# Tuning an antibody Fv against an ASCH domain-containing protein

The target was an ASCH domain-containing protein from *Fumia xinanensis*, and the starting binder was an antibody Fv. All structures here were modelled, so every effect on binding is a prediction, not a measurement.

Target sequence: MKTIEMHLLPAPFEQIKSGKKQIEIRLYDEKRRKICVGDTIVFSKLPHKTEQLTTVVTDLSCFPTFRMLLEAFPAEQFGFENVTMEEMLEEIYEIYPCERERQWGVLSIHLKCE

Starting design: VH: EVQLVESGGGLVKPGGSLKLSCTASGFILSKYNMSWVRQTPEKRLEWVAFISKRGDIKYYPDTVKGRFTISRDNAENTLYLQMSSLKSEDTAIYYCARDSSSPLAYWGLGTTLTVSS VL: DIQMTQSPSSLSASLGGRVTITCKASQDVDNRLAWYQHKPGKGPRLLIHYTDILQPGIPSRFSGSGSGRDYSFSISNLEPEDVATYYCLQYEFLPSFGAGTKLELK

Predicted starting complex, target first:
């Protein structure tokens, strides 16, 4: 069991902290392929990293696309409320290039706060 | 064609204020986050402000926080930078830039601010 | 603030040659690293984002690589139009640029 450091923007950080969001979404790059169930992820709150949140990985799922990932779980678990699939994808593609989605696929990381 | 045109630069004394404008064309401003970036006389690039597409999230580096305010008028396709308590180190060419997963992908030609006694 | 150490500050290279510019971040920036070209009288031009993704219309002789804190940018088959100053940008945290590298042909 290892400890992994990652970062979150303020809104998703607060949503995980409060329990409103349980699933984090990432590109399935080389760094993320090393994550295992039972690992600890310590999130630093961007942009200043003065606040941290410790979580445990409870489940992992891989998908070819963000659309398939978002279809697999309730939108509330990602922290989205009252938004369409297209609106969710627009926000995700502001963060992650579609070229990398095609190259690596995507990962759902299921989390529990400690 | 994406175009960004900055205006409002000039000569200002230390302690003074100035408001820059950036007019966007060729795209819908409300769909994009926007930033201001400056180039100093030493040819360094410094990011100075960010505003989200809805205008509800703003970020600044410590060097300008409390003195600079970014704002947008999506109906007028215009971005603003209000600057106050200006210092000589604020002398620079100021660019507005469109921001996304391709960061700062389109820039204007810039407008020059000179802060001098 | 994330410090970006860009090297070299200037370089001179022959037409048709190859150059490499490096940027080292003070912390892991998780591949959120971009490269810009800046010529006098124009705004900067985004060449590469996310470490190695070329922008549309950018020739494949421009390339990027790296991970973690260590990133590189290369231009092969140098052309006269490549005379410019080049900057890296990290955008994982509040954005910060490298100090720039001035490229001259000779």
């Amino acid at each position: 069991m290892k400890t992994i450091e990652m970062h979150l923007l303020p809104a998703p950080f607060e949503q995980i902290k409060s329990g409103k969001k349980q699933i984090e979404i990432r590109l399935y790059d080389e760094k993320r392929r090393k994550i295992c169930v039972g690992d600890t992820i310590v999130f630093s709150k961007l942009p200043h990293k003065t606040e941290q949140l410790t979580t445990v990985v409870t489940d992992l799922s891989c998908f070819p696309t963000f659309r398939m990932l978002l279809e697999a779980f309730p939108a509330e678990q990602f922290g989205f409320e009252n938004v369409t699939m297209e609106e969710m994808l627009e926000e995700i593609y502001e963060i992650y290039p579609c070229e990398r989605e095609r190259q690596w696929g995507v990962l759902s990381i299921h989390l529990k706060c400690e | 064609e994406v175009q960004l045109v900055e205006s409002g630069g000039g000569l200002v004394k230390p302690g003074g204020s100035l408001k820059l404008s950036c007019t966007a064309s060729g795209f819908i401003l409300s769909k994009y986050n926007m930033s201001w970036v400056r180039q100093t006389p030493e040819k360094r690039l410094e990011w100075v402000a960010f505003i989200s597409k809805r205008g509800d999230i703003k970020y600044y580096p410590d060097t300008v926080k409390g003195r600079f305010t970014i704002s947008r008028d999506n109906a007028e396709n215009t971005l603003y930078l209000q600057m106050s308590s200006l210092k000589s180190e604020d002398t620079a060419i100021y660019y507005c830039a469109r921001d996304s997963s391709s960061p700062l992908a389109y820039w204007g030609l810039g407008t020059t601010l000179t802060v001098s006694s | 603030d994330i410090q970006m150490t860009q090297s070299p500050s200037s370089l001179s290279a022959s037409l048709g040659g190859r150059v490499t510019i490096t940027c080292k971040a003070s912390q892991d920036v998780d591949n959120r690293l971009a490269w810009y070209q800046h010529k006098p009288g124009k705004g900067p031009r985004l060449l590469i984002h996310y470490t190695d993704i070329l922008q549309p219309g950018i020739p494949s002789r421009f390339s990027g690589s790296g991970s973690g804190r260590d990133y590189s940018f290369s231009i092969s088959n140098l052309e006269p139009e490549d005379v410019a100053t080049y900057y890296c940008l990290q955008y994982e945290f509040l954005p910060s640029f490298g100090a720039g590298t001035k490229l001259e042909l000779k």

Binder residues carry H: or L: for the heavy or light chain, and target residues have no prefix. Numbering is sequential along each chain.

At the start, the light chain made most of the contacts. In CDR-L1, L:Asp28 and L:Asp30 formed salt bridges with Lys31 and Arg32. CDR-L2 lay against Pro97 and Arg100, while CDR-L3 met His7 and the loop from Leu46 to Lys49. The heavy chain reached Glu94 through H:Lys53 and H:Ser101.

## 1. L:Y50R

In CDR-L2, L:Tyr50 rested against Leu27, Pro97 and Arg100. Replacing it with arginine was predicted to be very harmful, so the starting Fv remained the working design. The variant could not be placed reliably on the target. Plausibly, it lost a useful ring surface and brought a positive charge too near Arg100.

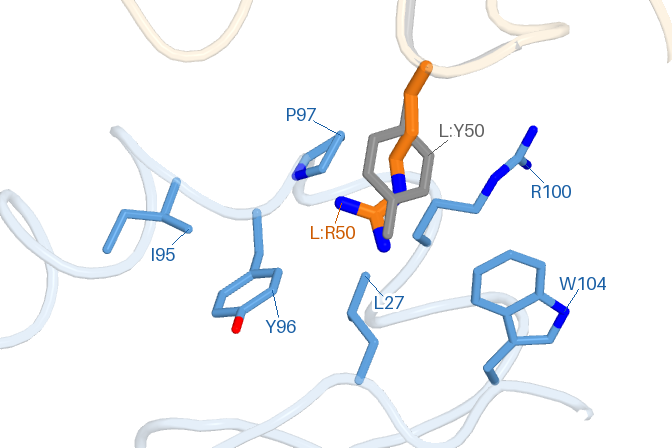
L:Y50R, overlaid on the earlier pose, with the old side chain gray, the new one orange and target residues, including Leu27, Pro97 and Arg100, blue. Throughout, dashed lines are the polar contacts of just the one model drawn; the text counts only contacts that most of the models share.

## 2. L:Q27W

Tryptophan replaced L:Gln27, a CDR-L1 residue hydrogen-bonded to Lys49. The variant was expected to be a stronger binder and became the working design. The indole packed against Lys49, and L:Asp30 gained a salt bridge with Arg26. A broad ring along the lysine's hydrocarbon stem may have been worth more than a hydrogen bond that water could also supply.

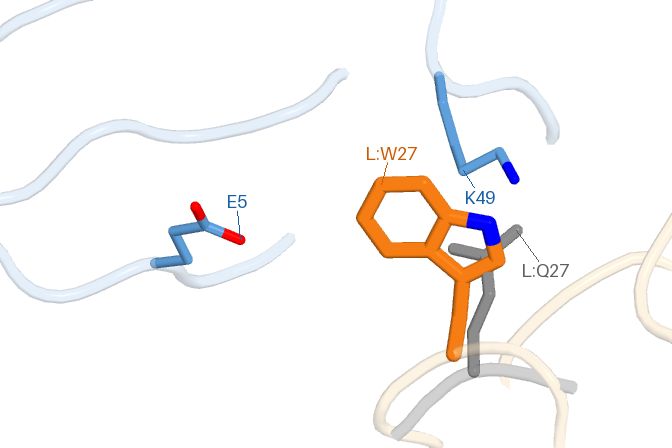
L:Q27W beside Glu5 and Lys49.

## 3. H:N33H

H:Asn33 in CDR-H1 had no consistent contact with the target. Its mutation to histidine was predicted to be helpful and was carried forward. The histidine only grazed Glu94, while L:Phe93 added packing against Pro47. These modest changes did not clearly explain the gain.

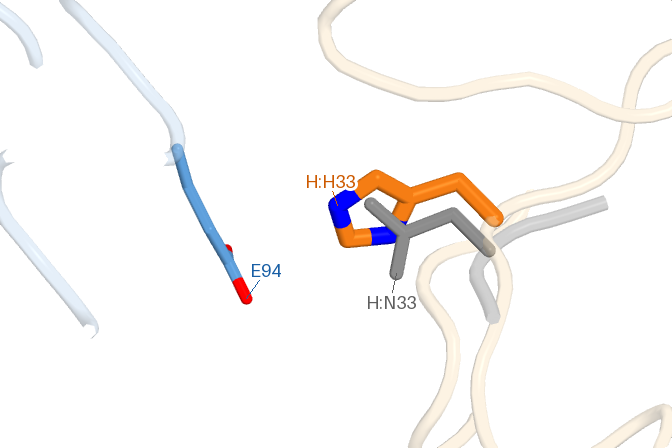
H:N33H near Glu94.

## 4. L:F93V

L:Phe93 in CDR-L3 spanned His7, Leu46, Pro47, His48 and Lys49. With valine there, the Fv was expected to be a much weaker binder, and phenylalanine stayed. Valine reached only His7 and Leu46, and other light-chain residues lost packing on the same loop. New heavy-chain hydrogen bonds to Tyr93 and Glu94 apparently could not make up for the smaller side chain.

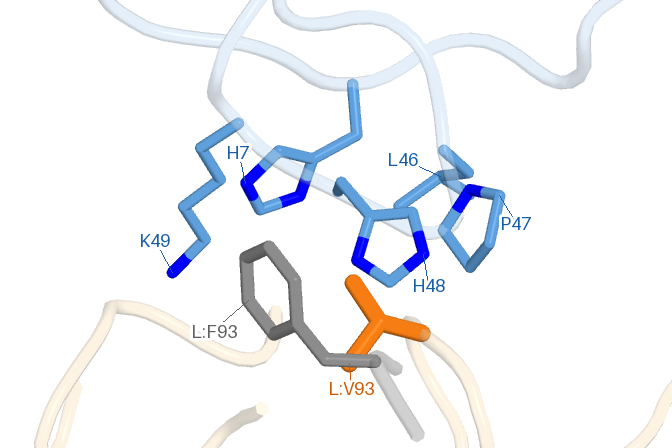
L:F93V with His7 and the Leu46 to Lys49 loop.

## 5. H:S101E

This mutation put glutamate in place of H:Ser101 in CDR-H3, which by then only brushed Glu94. It was predicted to be harmful and was dropped. The longer side chain packed against Glu94 and Pro97, but bringing two acids together probably cost more than the added contact returned.

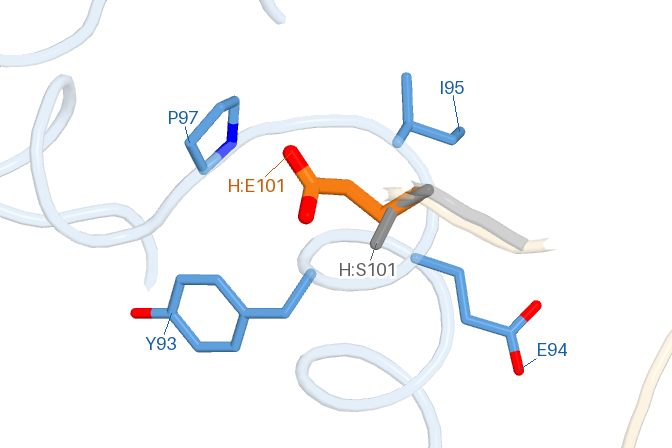
H:S101E among Tyr93, Glu94, Ile95 and Pro97.

## 6. L:D30S

L:Asp30 formed a salt bridge with Arg32 but also sat near the like-charged Asp29. Substituting serine was predicted to be very harmful, and aspartate was retained. Serine made only a glancing contact with His7. The salt bridge seemingly mattered more than any relief from repulsion.

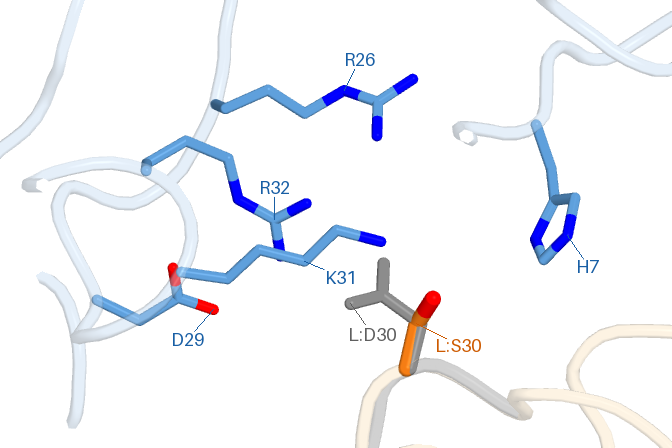
L:D30S with His7, Arg26, Asp29, Lys31 and Arg32.

## 7. L:E92Y + L:L94K

Two CDR-L3 residues changed together. L:Glu92 had hydrogen-bonded to His7 and packed against it and Leu46, while L:Leu94 had lain against Pro47 and His48, sharing a backbone hydrogen bond with the proline. The variant was expected to be a far weaker binder and was set aside. Modelling gave no dependable pose, so contacts could not explain the result, and neither mutation could be blamed alone.

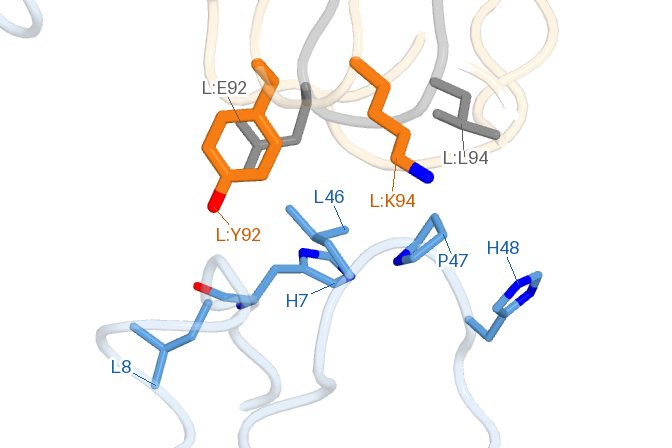
L:E92Y + L:L94K near His7, Leu46, Pro47 and His48.

## 8. L:F93L

Leucine was tried in place of L:Phe93, whose ring covered His7 and the Leu46 to Lys49 loop. The mutation was predicted to be very harmful and was not kept. Leucine touched only Leu46 and Pro47, and the same surrounding contacts disappeared as with valine. Together, the two variants suggested that this site needed the breadth of a ring as well as hydrophobicity.

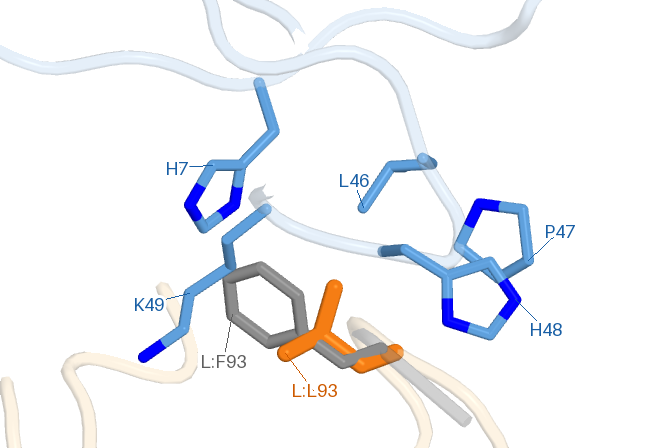
L:F93L with His7 and the Leu46 to Lys49 loop.

## 9. L:D30E + L:Y50W

This pair lengthened L:Asp30, the partner of Arg32, and enlarged L:Tyr50, which touched Leu27, Pro97, Arg100 and Trp104. The result was expected to be a weaker binder, leaving the working design unchanged. Glutamate bridged to both Lys31 and Arg32, while tryptophan kept all the tyrosine's partners except Trp104. Either larger side chain may have fitted less well, but their effects could not be separated.

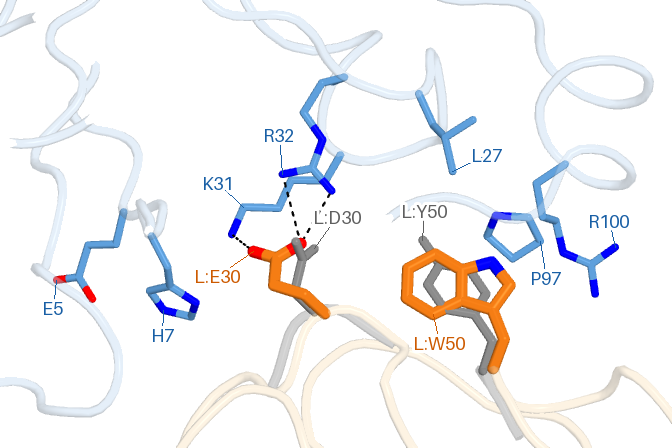
L:D30E + L:Y50W with Leu27, Lys31, Arg32, Pro97 and Arg100.

## 10. L:D28A

Alanine replaced L:Asp28, the CDR-L1 acid paired with Lys31. Predicted to be very harmful, the mutation was discarded. Alanine scarcely reached His7, and L:Phe93 lost its packing against Pro47 and His48. The salt bridge may have both attracted the target and helped seat CDR-L3.

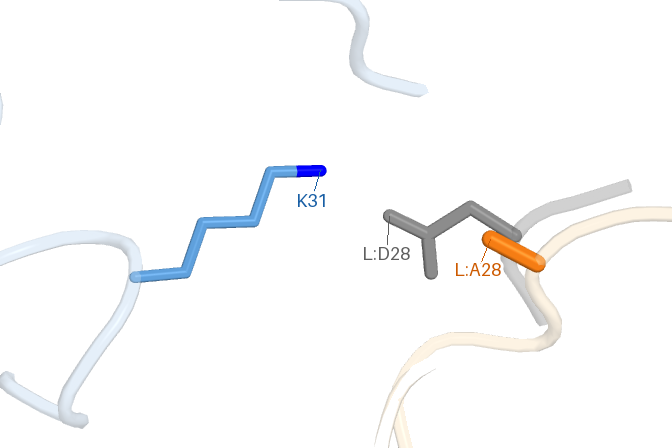
L:D28A beside Lys31.

## 11. L:N31Y + L:R32F

In CDR-L1, L:Asn31 lightly touched Asp29 and Trp104, and L:Arg32 hydrogen-bonded to the backbone of Ile95. With both made aromatic, the variant was expected to be a stronger binder, and it became the working design.

L:Tyr31 packed against Asp29, and L:Phe32 against Ile95 and Tyr96. Elsewhere, H:His33 gained a hydrogen bond to Glu94, H:Lys53 a salt bridge with Glu90, and L:Trp27 contact with His7. Some packing was lost, including H:Tyr59 on Pro47 and L:Phe93 on His7. The rings probably buried more surface, though the credit belonged to the pair.

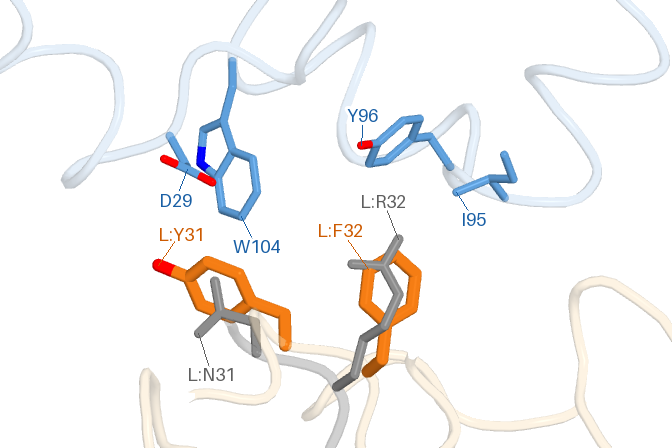
L:N31Y + L:R32F with Asp29, Ile95, Tyr96 and Trp104.

## 12. L:E92K

This mutation reversed the charge of L:Glu92, which hydrogen-bonded to His7 and packed against it and Leu46. It was predicted to be very harmful, so glutamate stayed. Lysine kept both interactions with His7 but lost Leu46, and L:Trp27 lost contact with His7 and Ser44. A positive charge may have been ill suited to this region even with the hydrogen bond preserved.

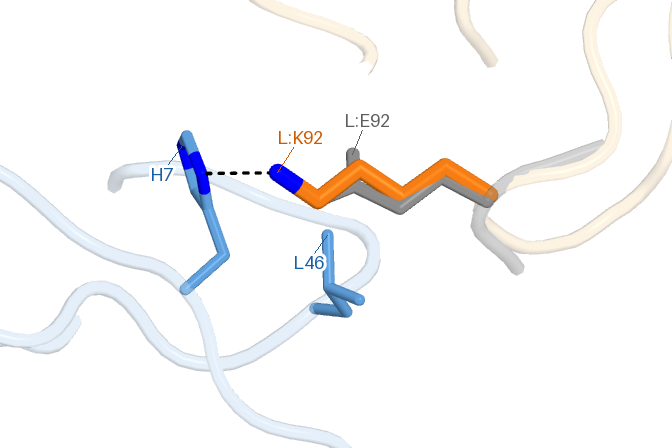
L:E92K beside His7 and Leu46.

## 13. L:D30L + L:L94N

L:Asp30 now bridged to Arg26 and Arg32, while L:Leu94 rested on Pro47. Changing them to leucine and asparagine gave a variant expected to be a much weaker binder, which was not adopted. Both new residues made only faint contact with those partners. Losing the salt bridges was a likely cause, given L:D30S, although L:L94N may have contributed.

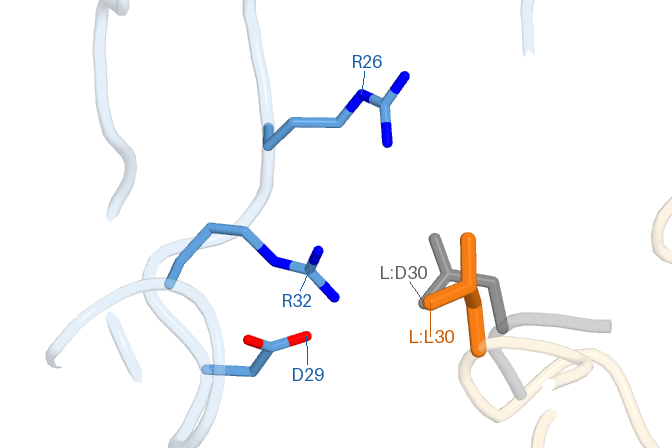
L:D30L with Arg26, Asp29 and Arg32.

## 14. L:F32I

Isoleucine replaced L:Phe32, which lay against Ile95 and Tyr96. The change was predicted to be harmful, and the ring was kept. Isoleucine merely skimmed Ile95, and L:Tyr50 lost contact with Trp104. The shorter, branched side chain probably could not span the patch that phenylalanine covered.

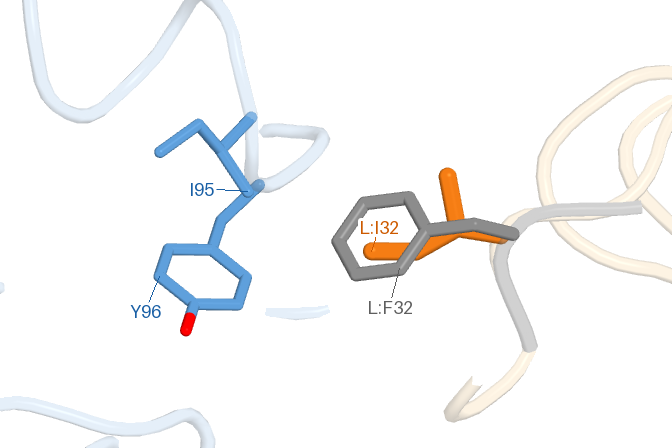
L:F32I beside Ile95 and Tyr96.

## 15. H:S101A

H:Ser101, now packed against Glu94, was trimmed to alanine. The mutation was predicted to be harmless but brought no clear gain, so serine remained. Alanine also packed against Glu94, suggesting that the hydroxyl contributed little.

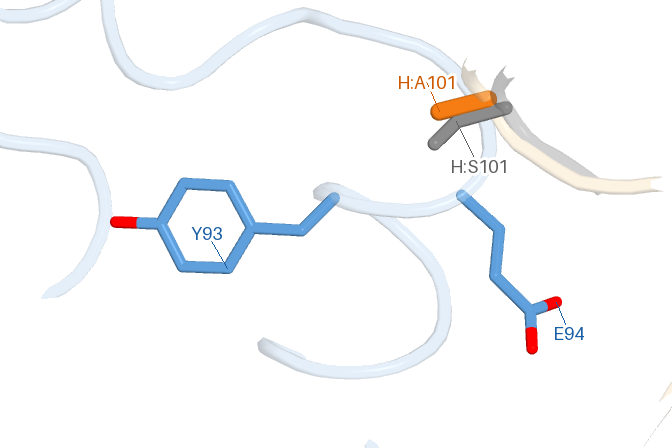
H:S101A near Tyr93 and Glu94.

## The final design

The best design was variant 11, carrying H:N33H + L:Q27W + L:N31Y + L:R32F. It was expected to be a much stronger binder than the starting Fv, and its interface was modelled with confidence.

Final design: VH: EVQLVESGGGLVKPGGSLKLSCTASGFILSKYHMSWVRQTPEKRLEWVAFISKRGDIKYYPDTVKGRFTISRDNAENTLYLQMSSLKSEDTAIYYCARDSSSPLAYWGLGTTLTVSS VL: DIQMTQSPSSLSASLGGRVTITCKASWDVDYFLAWYQHKPGKGPRLLIHYTDILQPGIPSRFSGSGSGRDYSFSISNLEPEDVATYYCLQYEFLPSFGAGTKLELK

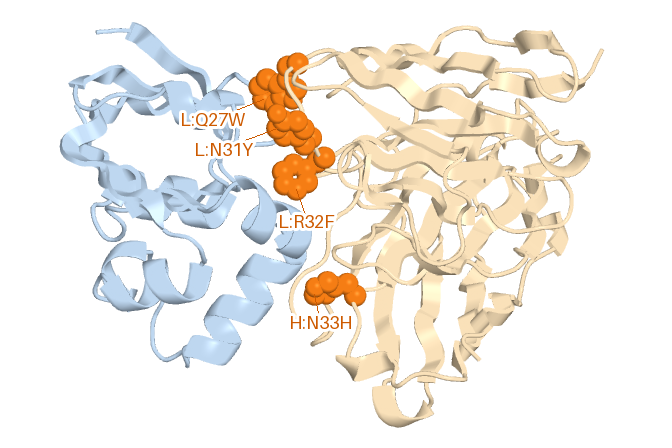
The final complex, with the target pale blue, the binder pale orange and the side chains that differ from the start as orange spheres.

## What this target wants from a binder

The predictions favored aromatic packing supported by matched charges, mostly from the light chain. L:Trp27 and L:Phe93 shared the loop around Leu46 and Pro47, while L:Tyr50 covered Leu27, Pro97, Arg100 and Trp104. L:Phe32 suited Ile95 and Tyr96, though its neighbor L:Tyr31 was never tested alone.

Acids were favored at L:Asp28 facing Lys31, at L:Asp30 facing Arg26 and Arg32, and at L:Glu92 beside His7. Near Glu94, the models preferred histidine to asparagine at H:33 and accepted a small, neutral residue at H:101.

The predictions argued against removing or reversing those acids, shrinking L:Phe32 or L:Phe93 to aliphatic residues, replacing L:Tyr50 with arginine, or placing glutamate against Glu94.